The target is Toxin Doc from Thermaceae, possibly just one domain of it: MKPTRWLSVAEVMLLHDLALEMHGGEPGCLDPGRLESAVLQAQAEFGGQLLHPTLHEQAAAYLFHIATGHTFVDGNKRTGLLAALTFLELNSSPCTLSEDAAYELALAVGRGELDKAQIAARLRNLEG

The starting nanobody, numbered sequentially along its chain: EVQLVESGGGLVQAGGSLRLSCVASGITFRDHLLAWYRQPPGNERDWVATILLGRLFYADSVKGRFTVSRDNAKNTLYLQMNSLEPEDTATYYCWDFNSKIWGQGTLVTVSS

Co-folded model of the target and the binder:
């Protein structure tokens, strides 16, 4: 059983830099403490057990909390998506969504249309 | 002393190929966010390609023609450029987001 490779705040900030290079937008982190809280949600525990027990639920937590946390001036949705996809790659479970489908997922998350369980299901992409 | 040194540029005919290298000394590239940028004559520096944590990203203008890779044992970042076009003419720079270091650049000229 391999230990899970979690993303650090510093790694998410690099993913934000990349999101701005790819898609534009203004730099800046509005609230470093809120960013840290968003990043830590994927590994959050209750009673000594992970709140998000599977890799895809953990990836969904990255996408959800970063995309909706309003921690960056711009690029919150795309940074959240990059974090989720990069997390899955680092844990040997790469997401198979097309670029278009992944982007539409991030938009739906930003519009408040999906909960974390629904995001995890989309990231599993078992029918694709 | 920390340095990034690009090499592999030169004059090539349209449709040709070149492979650029960027060798780091004084730092280790492992797990760094690394990128290639290019600056066409008289223009701003443009993003070309990025490698981060095993993932590869490309500007639309180079997708399918350019491939970024790295060899951690040699502390080297690569850019394989195929199907070169005159608009690819530029000075190509290696950039390390983690250390905030630019290379000196290597000139690529694509003749028609």

Every structure here is a computed model, and every verdict on binding is a prediction drawn from such models, not a measurement.

What happens when L53P and F57W go into the binder's CDR2 together? The pair is heavily disfavored by the calculation. In the starting design, L53 rests on target T86 and L90, while F57 lies against target L18, M22 and L82. The variant has no reliable docked position, so there are no new contacts to compare. Proline may strain the loop, or tryptophan may be too bulky, but this trial cannot tell. The starting design remains the incumbent.

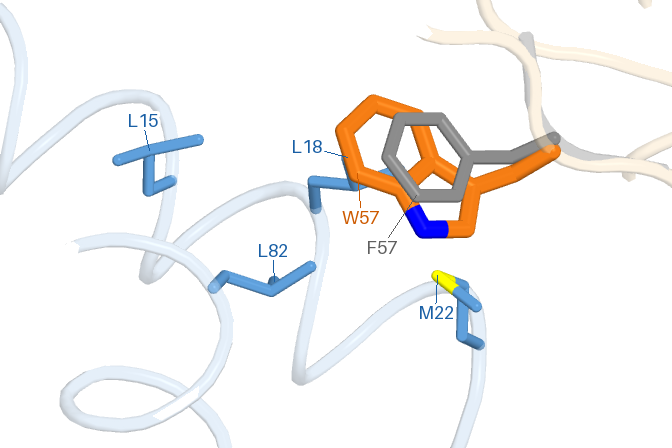
F57W, with the variant laid onto the earlier pose, showing the old side chain in gray, the new one in orange and target L15, L18, M22 and L82 in blue. Only one of the repeated predictions is pictured each time, with dashes for its possible hydrogen bonds; the description keeps to bonds found in a majority of the models.

What does G54S do in the same loop? It is predicted to boost binding greatly. Glycine only grazes target E89, whereas serine hydrogen-bonds to it, with a backbone hydrogen bond as well. Nearby, binder L53 trades target T86 for E89, and binder R55 lets go of both. A small hydroxyl suits a carboxylate, and the new bonds probably anchor the loop. This variant becomes the incumbent.

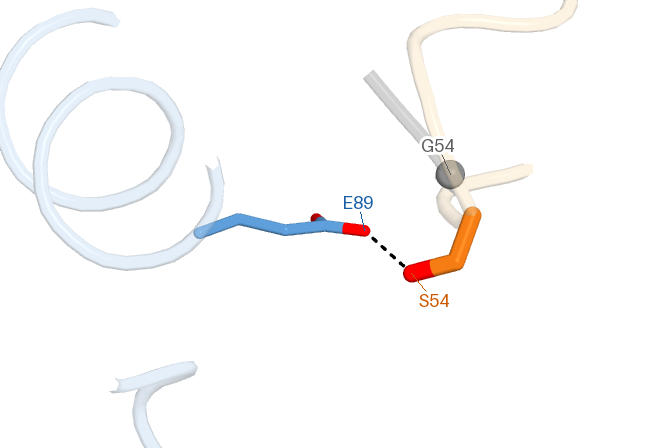
G54S beside target E89, with the old binder laid onto the new pose.

How does the neighboring replacement L53N fare? The variant is expected to be a much weaker binder. Leucine packs against target E89 and L90, but asparagine keeps only L90, and binder S54 loses its backbone hydrogen bond to E89. Although similar in size, a polar amide is probably a poor substitute beside a target leucine. The incumbent keeps L53.

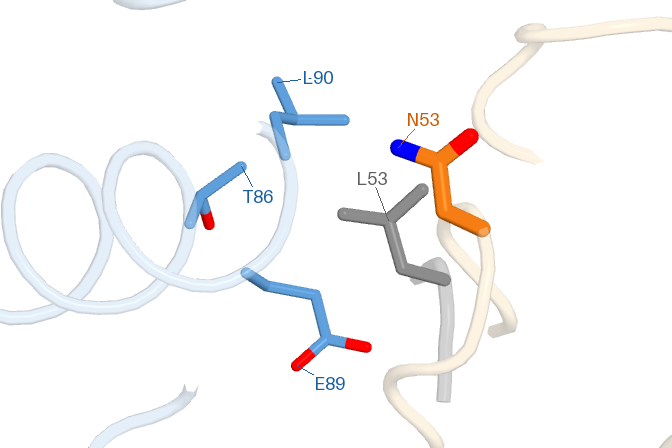
L53N with target T86, E89 and L90.

What about L52M with F57A, both in CDR2? Together they are predicted to destabilize the complex severely. Position 52 moves from target L15 to T86, and alanine at 57 retains target M22 while losing L18 and L82. Removing the ring plausibly leaves a hydrophobic patch uncovered, though the methionine may share the blame. Neither is kept.

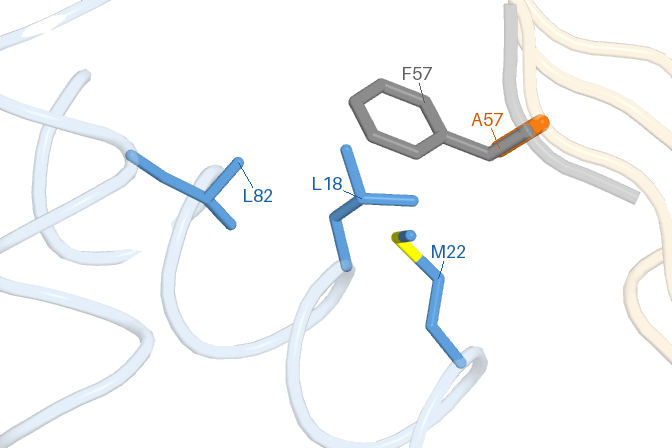
F57A with target L18, M22 and L82.

What does F57L do by itself? It is expected to reduce affinity sharply. Like alanine, leucine touches target M22 but misses L18 and L82. With no second replacement to cloud the result, hydrophobicity alone looks insufficient here: the reach and flat face of a ring seem to matter. F57 stays.

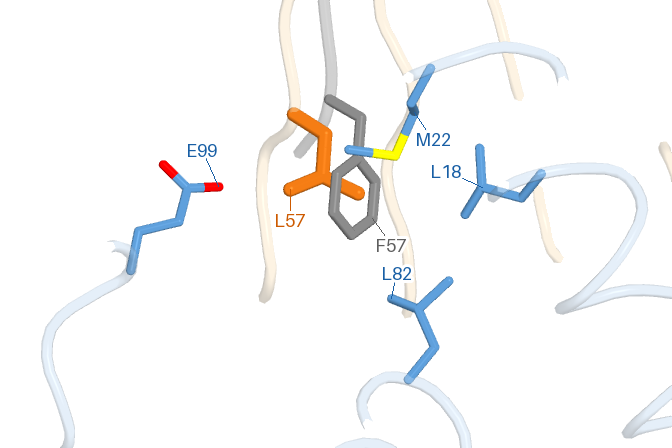
F57L with target L18, M22, L82 and E99.

Turning to CDR1, what comes of D31F and L33M? The pair is predicted to enhance affinity. Binder D31 has no lasting contact, but phenylalanine there packs against target E11, L14, L15, T86 and L90. Methionine at 33 meets target L14 and L18, just as leucine does. A ring settling on a leucine-rich surface is the likelier source of the gain, although neither replacement is tested alone. Both join the incumbent.

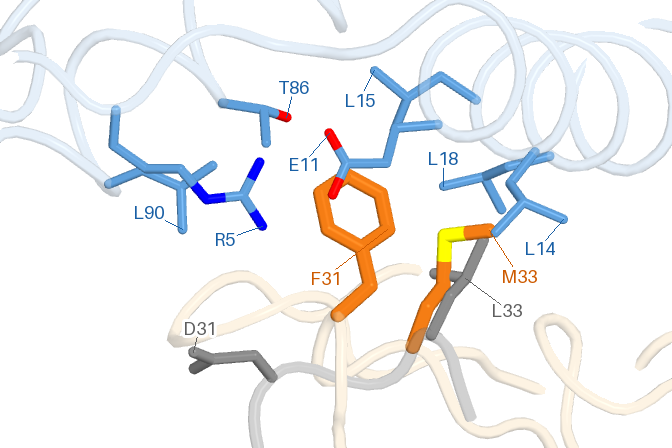
D31F and L33M with target R5, E11, L14, L15, L18, T86 and L90.

What is the effect of L53F in CDR2? It is predicted to diminish binding greatly. The ring keeps target L90 and exchanges E89 for T86, while binder F31 loses target E11, L15 and T86. The two phenylalanines appear to compete for the same stretch of surface, so added bulk in one loop may undo packing in another. The incumbent is unchanged.

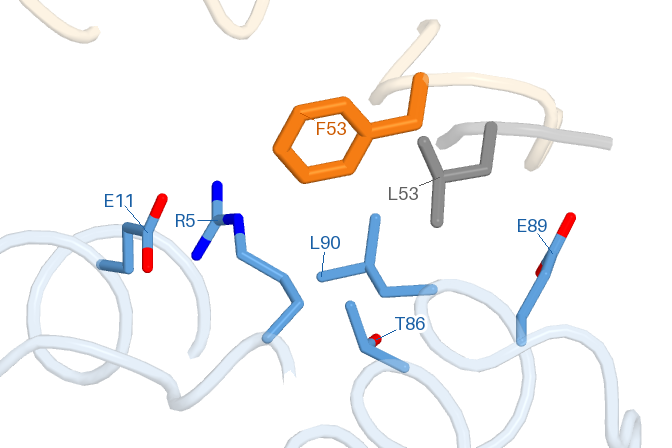
L53F with target R5, E11, T86, E89 and L90.

How do S54R and R55M work as a pair? The calculation strongly disfavors them. Arginine at 54 merely brushes target E89, and the serine's hydrogen bonds are gone. Methionine at 55 extends that position's packing from target L85 to T86 and E89, but binder F31 again loses E11, L15 and T86. The lost bonds are the natural suspect, suggesting that an opposite charge is no substitute for a well-placed hydroxyl. The pair is dropped.

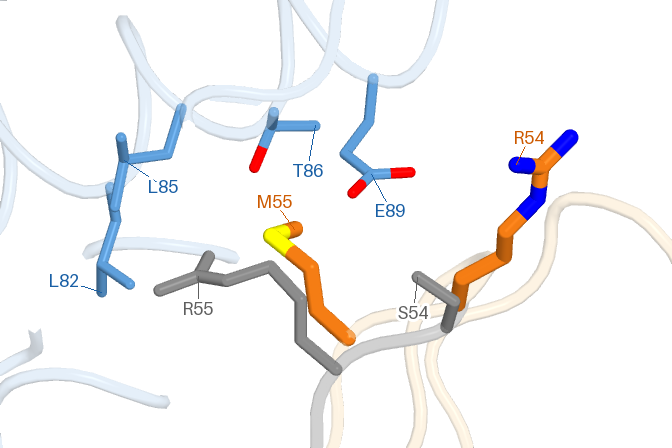
S54R and R55M with target L82, L85, T86 and E89.

What follows from F29W in CDR1 with L53V in CDR2? Predicted binding is about the same. Neither ring at 29 makes steady contact with the target, and valine at 53 preserves leucine's packing on target E89 and L90. Alongside the asparagine and phenylalanine results, this suggests that 53 suits a modest aliphatic side chain. The incumbent stands.

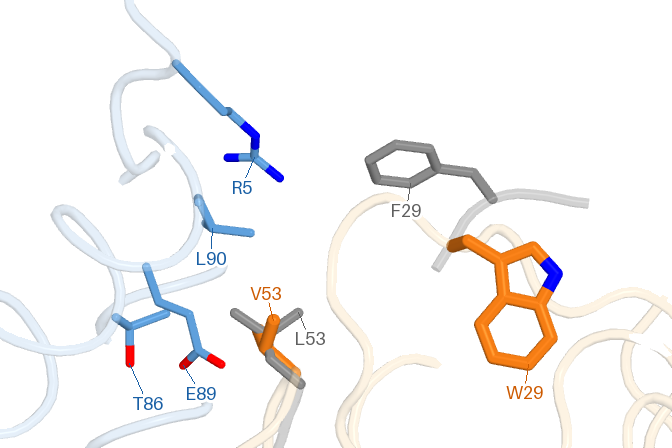
F29W and L53V with target R5, T86, E89 and L90.

What does reversing a CDR1 charge with R30E do? It is expected to leave affinity essentially unchanged. The arginine has no persistent contact in this incumbent, and glutamate only skims target R5 and L90. No salt bridge forms with R5, which may be why the new charge earns nothing. R30 is retained.

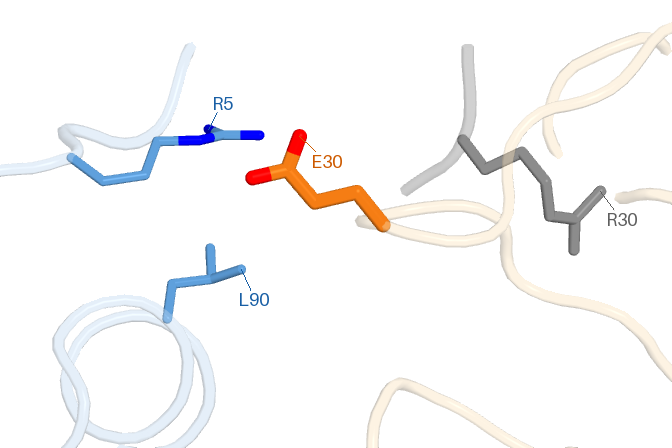
R30E near target R5 and L90, with the old binder laid onto the new pose.

How does R55M fare when paired with F29A? This variant is expected to be a stronger binder. Where arginine packs only on target L85, methionine also covers T86 and E89, this time with S54 still in place. Position 29 remains out of contact, but binder R30 now packs on target L90 and hydrogen-bonds to its backbone. A flexible, nonpolar side chain may fit better at 55, or alanine may let CDR1 settle differently; the credit cannot be divided. Both are carried forward.

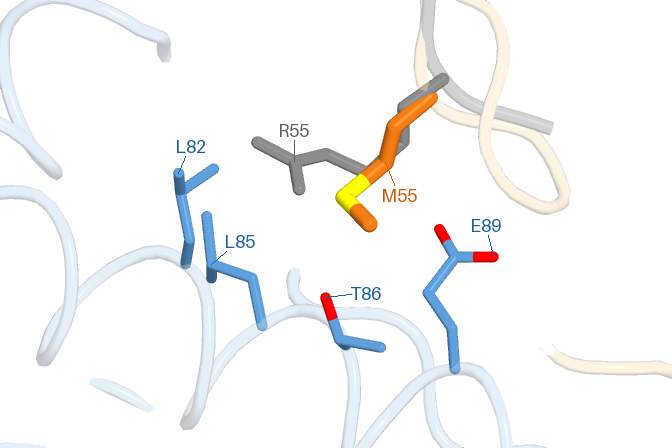
R55M with target L82, L85, T86 and E89.

What about F31W in CDR1 plus F97L in CDR3? The combination is predicted to diminish binding. In the current incumbent, F31 lies on target L7, E11, L14, L15 and T86. Tryptophan gains L90 and a hydrogen bond to E11, but gives up L7 and L14. At 97, packing on target D17 gives way to a glancing touch on L14. Either loss could outweigh the new bond, and neither replacement is adopted.

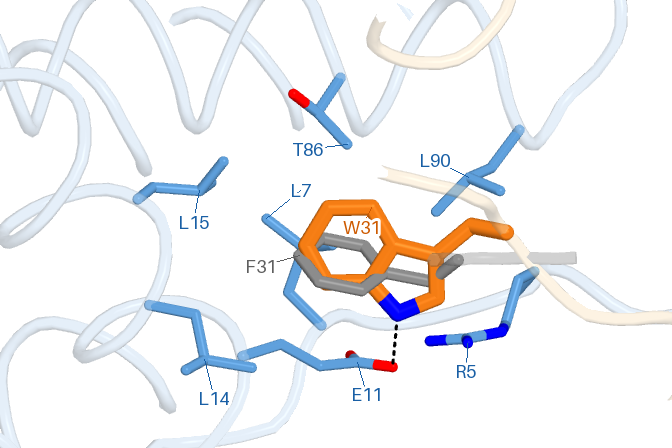
F31W with target R5, L7, E11, L14, L15, T86 and L90.

Does M33F in CDR1 make a difference? The calculation is largely indifferent to it. Phenylalanine keeps methionine's contacts with target L14 and L18 and adds L15, while binder R30 loses target L90 and binder N98 loses L14. The gains and losses may cancel, and the position seems tolerant of different hydrophobic shapes. M33 remains.

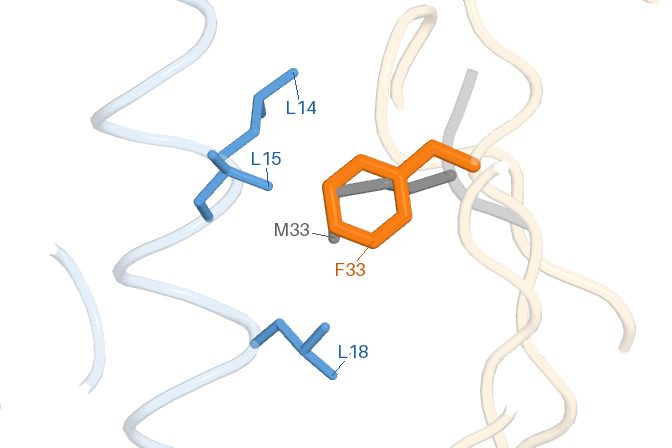
M33F with target L14, L15 and L18.

Back in CDR2, what does F57G do? It is predicted to destabilize the complex. Glycine has only a faint contact with target M22 and none with L18 or L82, and the binder's framework residue W47 also loses L18. This again points to the ring's value. The penalty is milder than leucine's, against a different incumbent, and the contacts do not explain why. F57 is kept.

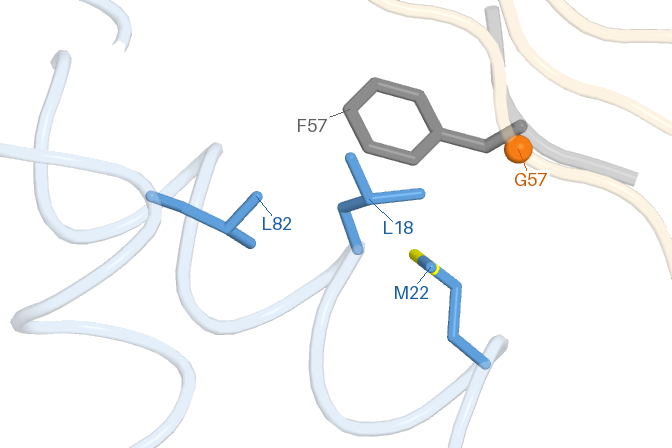
F57G with target L18, M22 and L82.

And F57Y, together with N98Q in CDR3? The variant is expected to bind about as well as the incumbent. Tyrosine reproduces phenylalanine's packing on target L18, M22 and L82, and glutamine touches target L14 as asparagine does. The shared six-membered ring seems to be what counts at 57, with no evident benefit from the hydroxyl. Neither replacement is taken up.

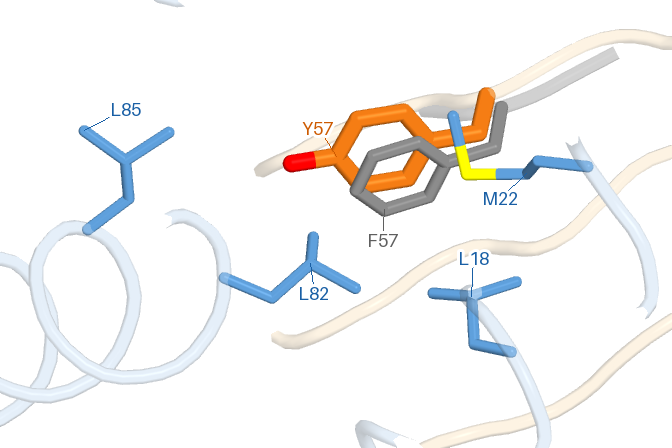
F57Y with target L18, M22, L82 and L85.

What happens when F31W is combined with M55F? The result is expected to be a weaker binder. Tryptophan again misses target L7 and L14, now without a hydrogen bond to E11. Phenylalanine at 55 holds target L85 and E89 but loses T86. Both variants carrying W31 fall behind, hinting that it fits less well than phenylalanine, though each has a second change. The incumbent holds.

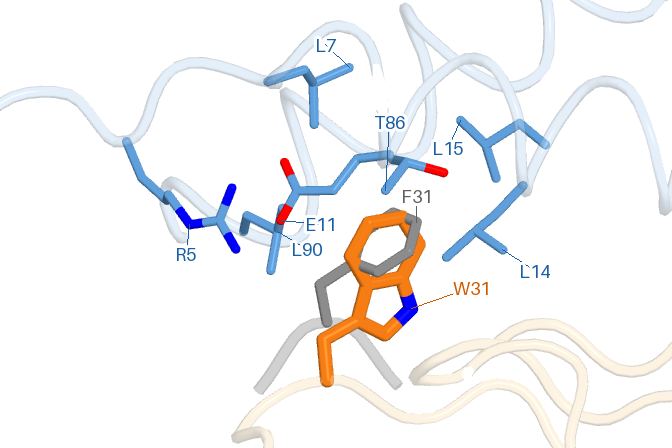
F31W with target R5, L7, E11, L14, L15, T86 and L90.

What do R30H in CDR1 and L53P in CDR2 do together? They are predicted to reduce affinity by a wide margin. Histidine loses arginine's packing and hydrogen bond at target L90, and proline keeps L90 but loses E89. R30's contacts also vanish in the M33F and F57Y/N98Q variants with little net effect, so proline is the likelier culprit, perhaps by distorting the loop next to S54. Both are discarded.

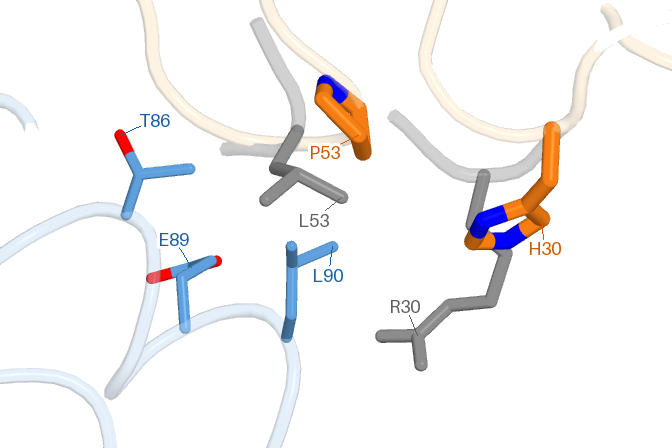
R30H and L53P with target T86, E89 and L90.

The best design overall carries F29A, D31F, L33M, G54S and R55M. It has a confidently modelled interface and is expected to be a far stronger binder than the start: EVQLVESGGGLVQAGGSLRLSCVASGITARFHMLAWYRQPPGNERDWVATILLSMLFYADSVKGRFTVSRDNAKNTLYLQMNSLEPEDTATYYCWDFNSKIWGQGTLVTVSS

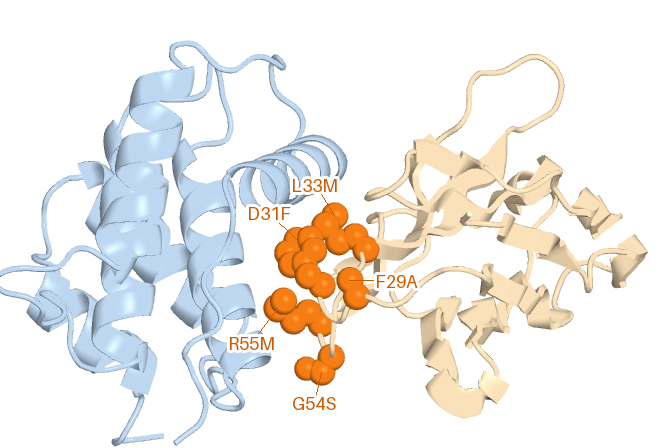
The final complex, with the target pale blue, the binder pale orange and the side chains that differ from the start as orange spheres.

Against this largely helical site, the predictions favor hydrophobic cover with a few well-placed polar contacts. They favor a phenylalanine or tyrosine ring at binder 57, spanning target L18, M22 and L82, and phenylalanine at binder 31, over target L7, L14 and L15. The clearest single gain is serine at binder 54, hydrogen-bonded to target E89. Around it, the binder does well with leucine or valine at 53, against target L90, and methionine at 55, along target L85 and T86. Position 33 accepts several hydrophobic side chains on target L14 and L18. In the final model, binder Y37 also hydrogen-bonds to target E21, W47 packs on target L18, E21 and M22, and K100 forms a salt bridge with target D17, though no trial changes these residues.

The predictions argue against removing the ring at 57 or putting asparagine or phenylalanine at 53. More tentatively, since they appear only in pairs, they also disfavor proline at 53, arginine at 54, phenylalanine at 55 and tryptophan at 31 or 57.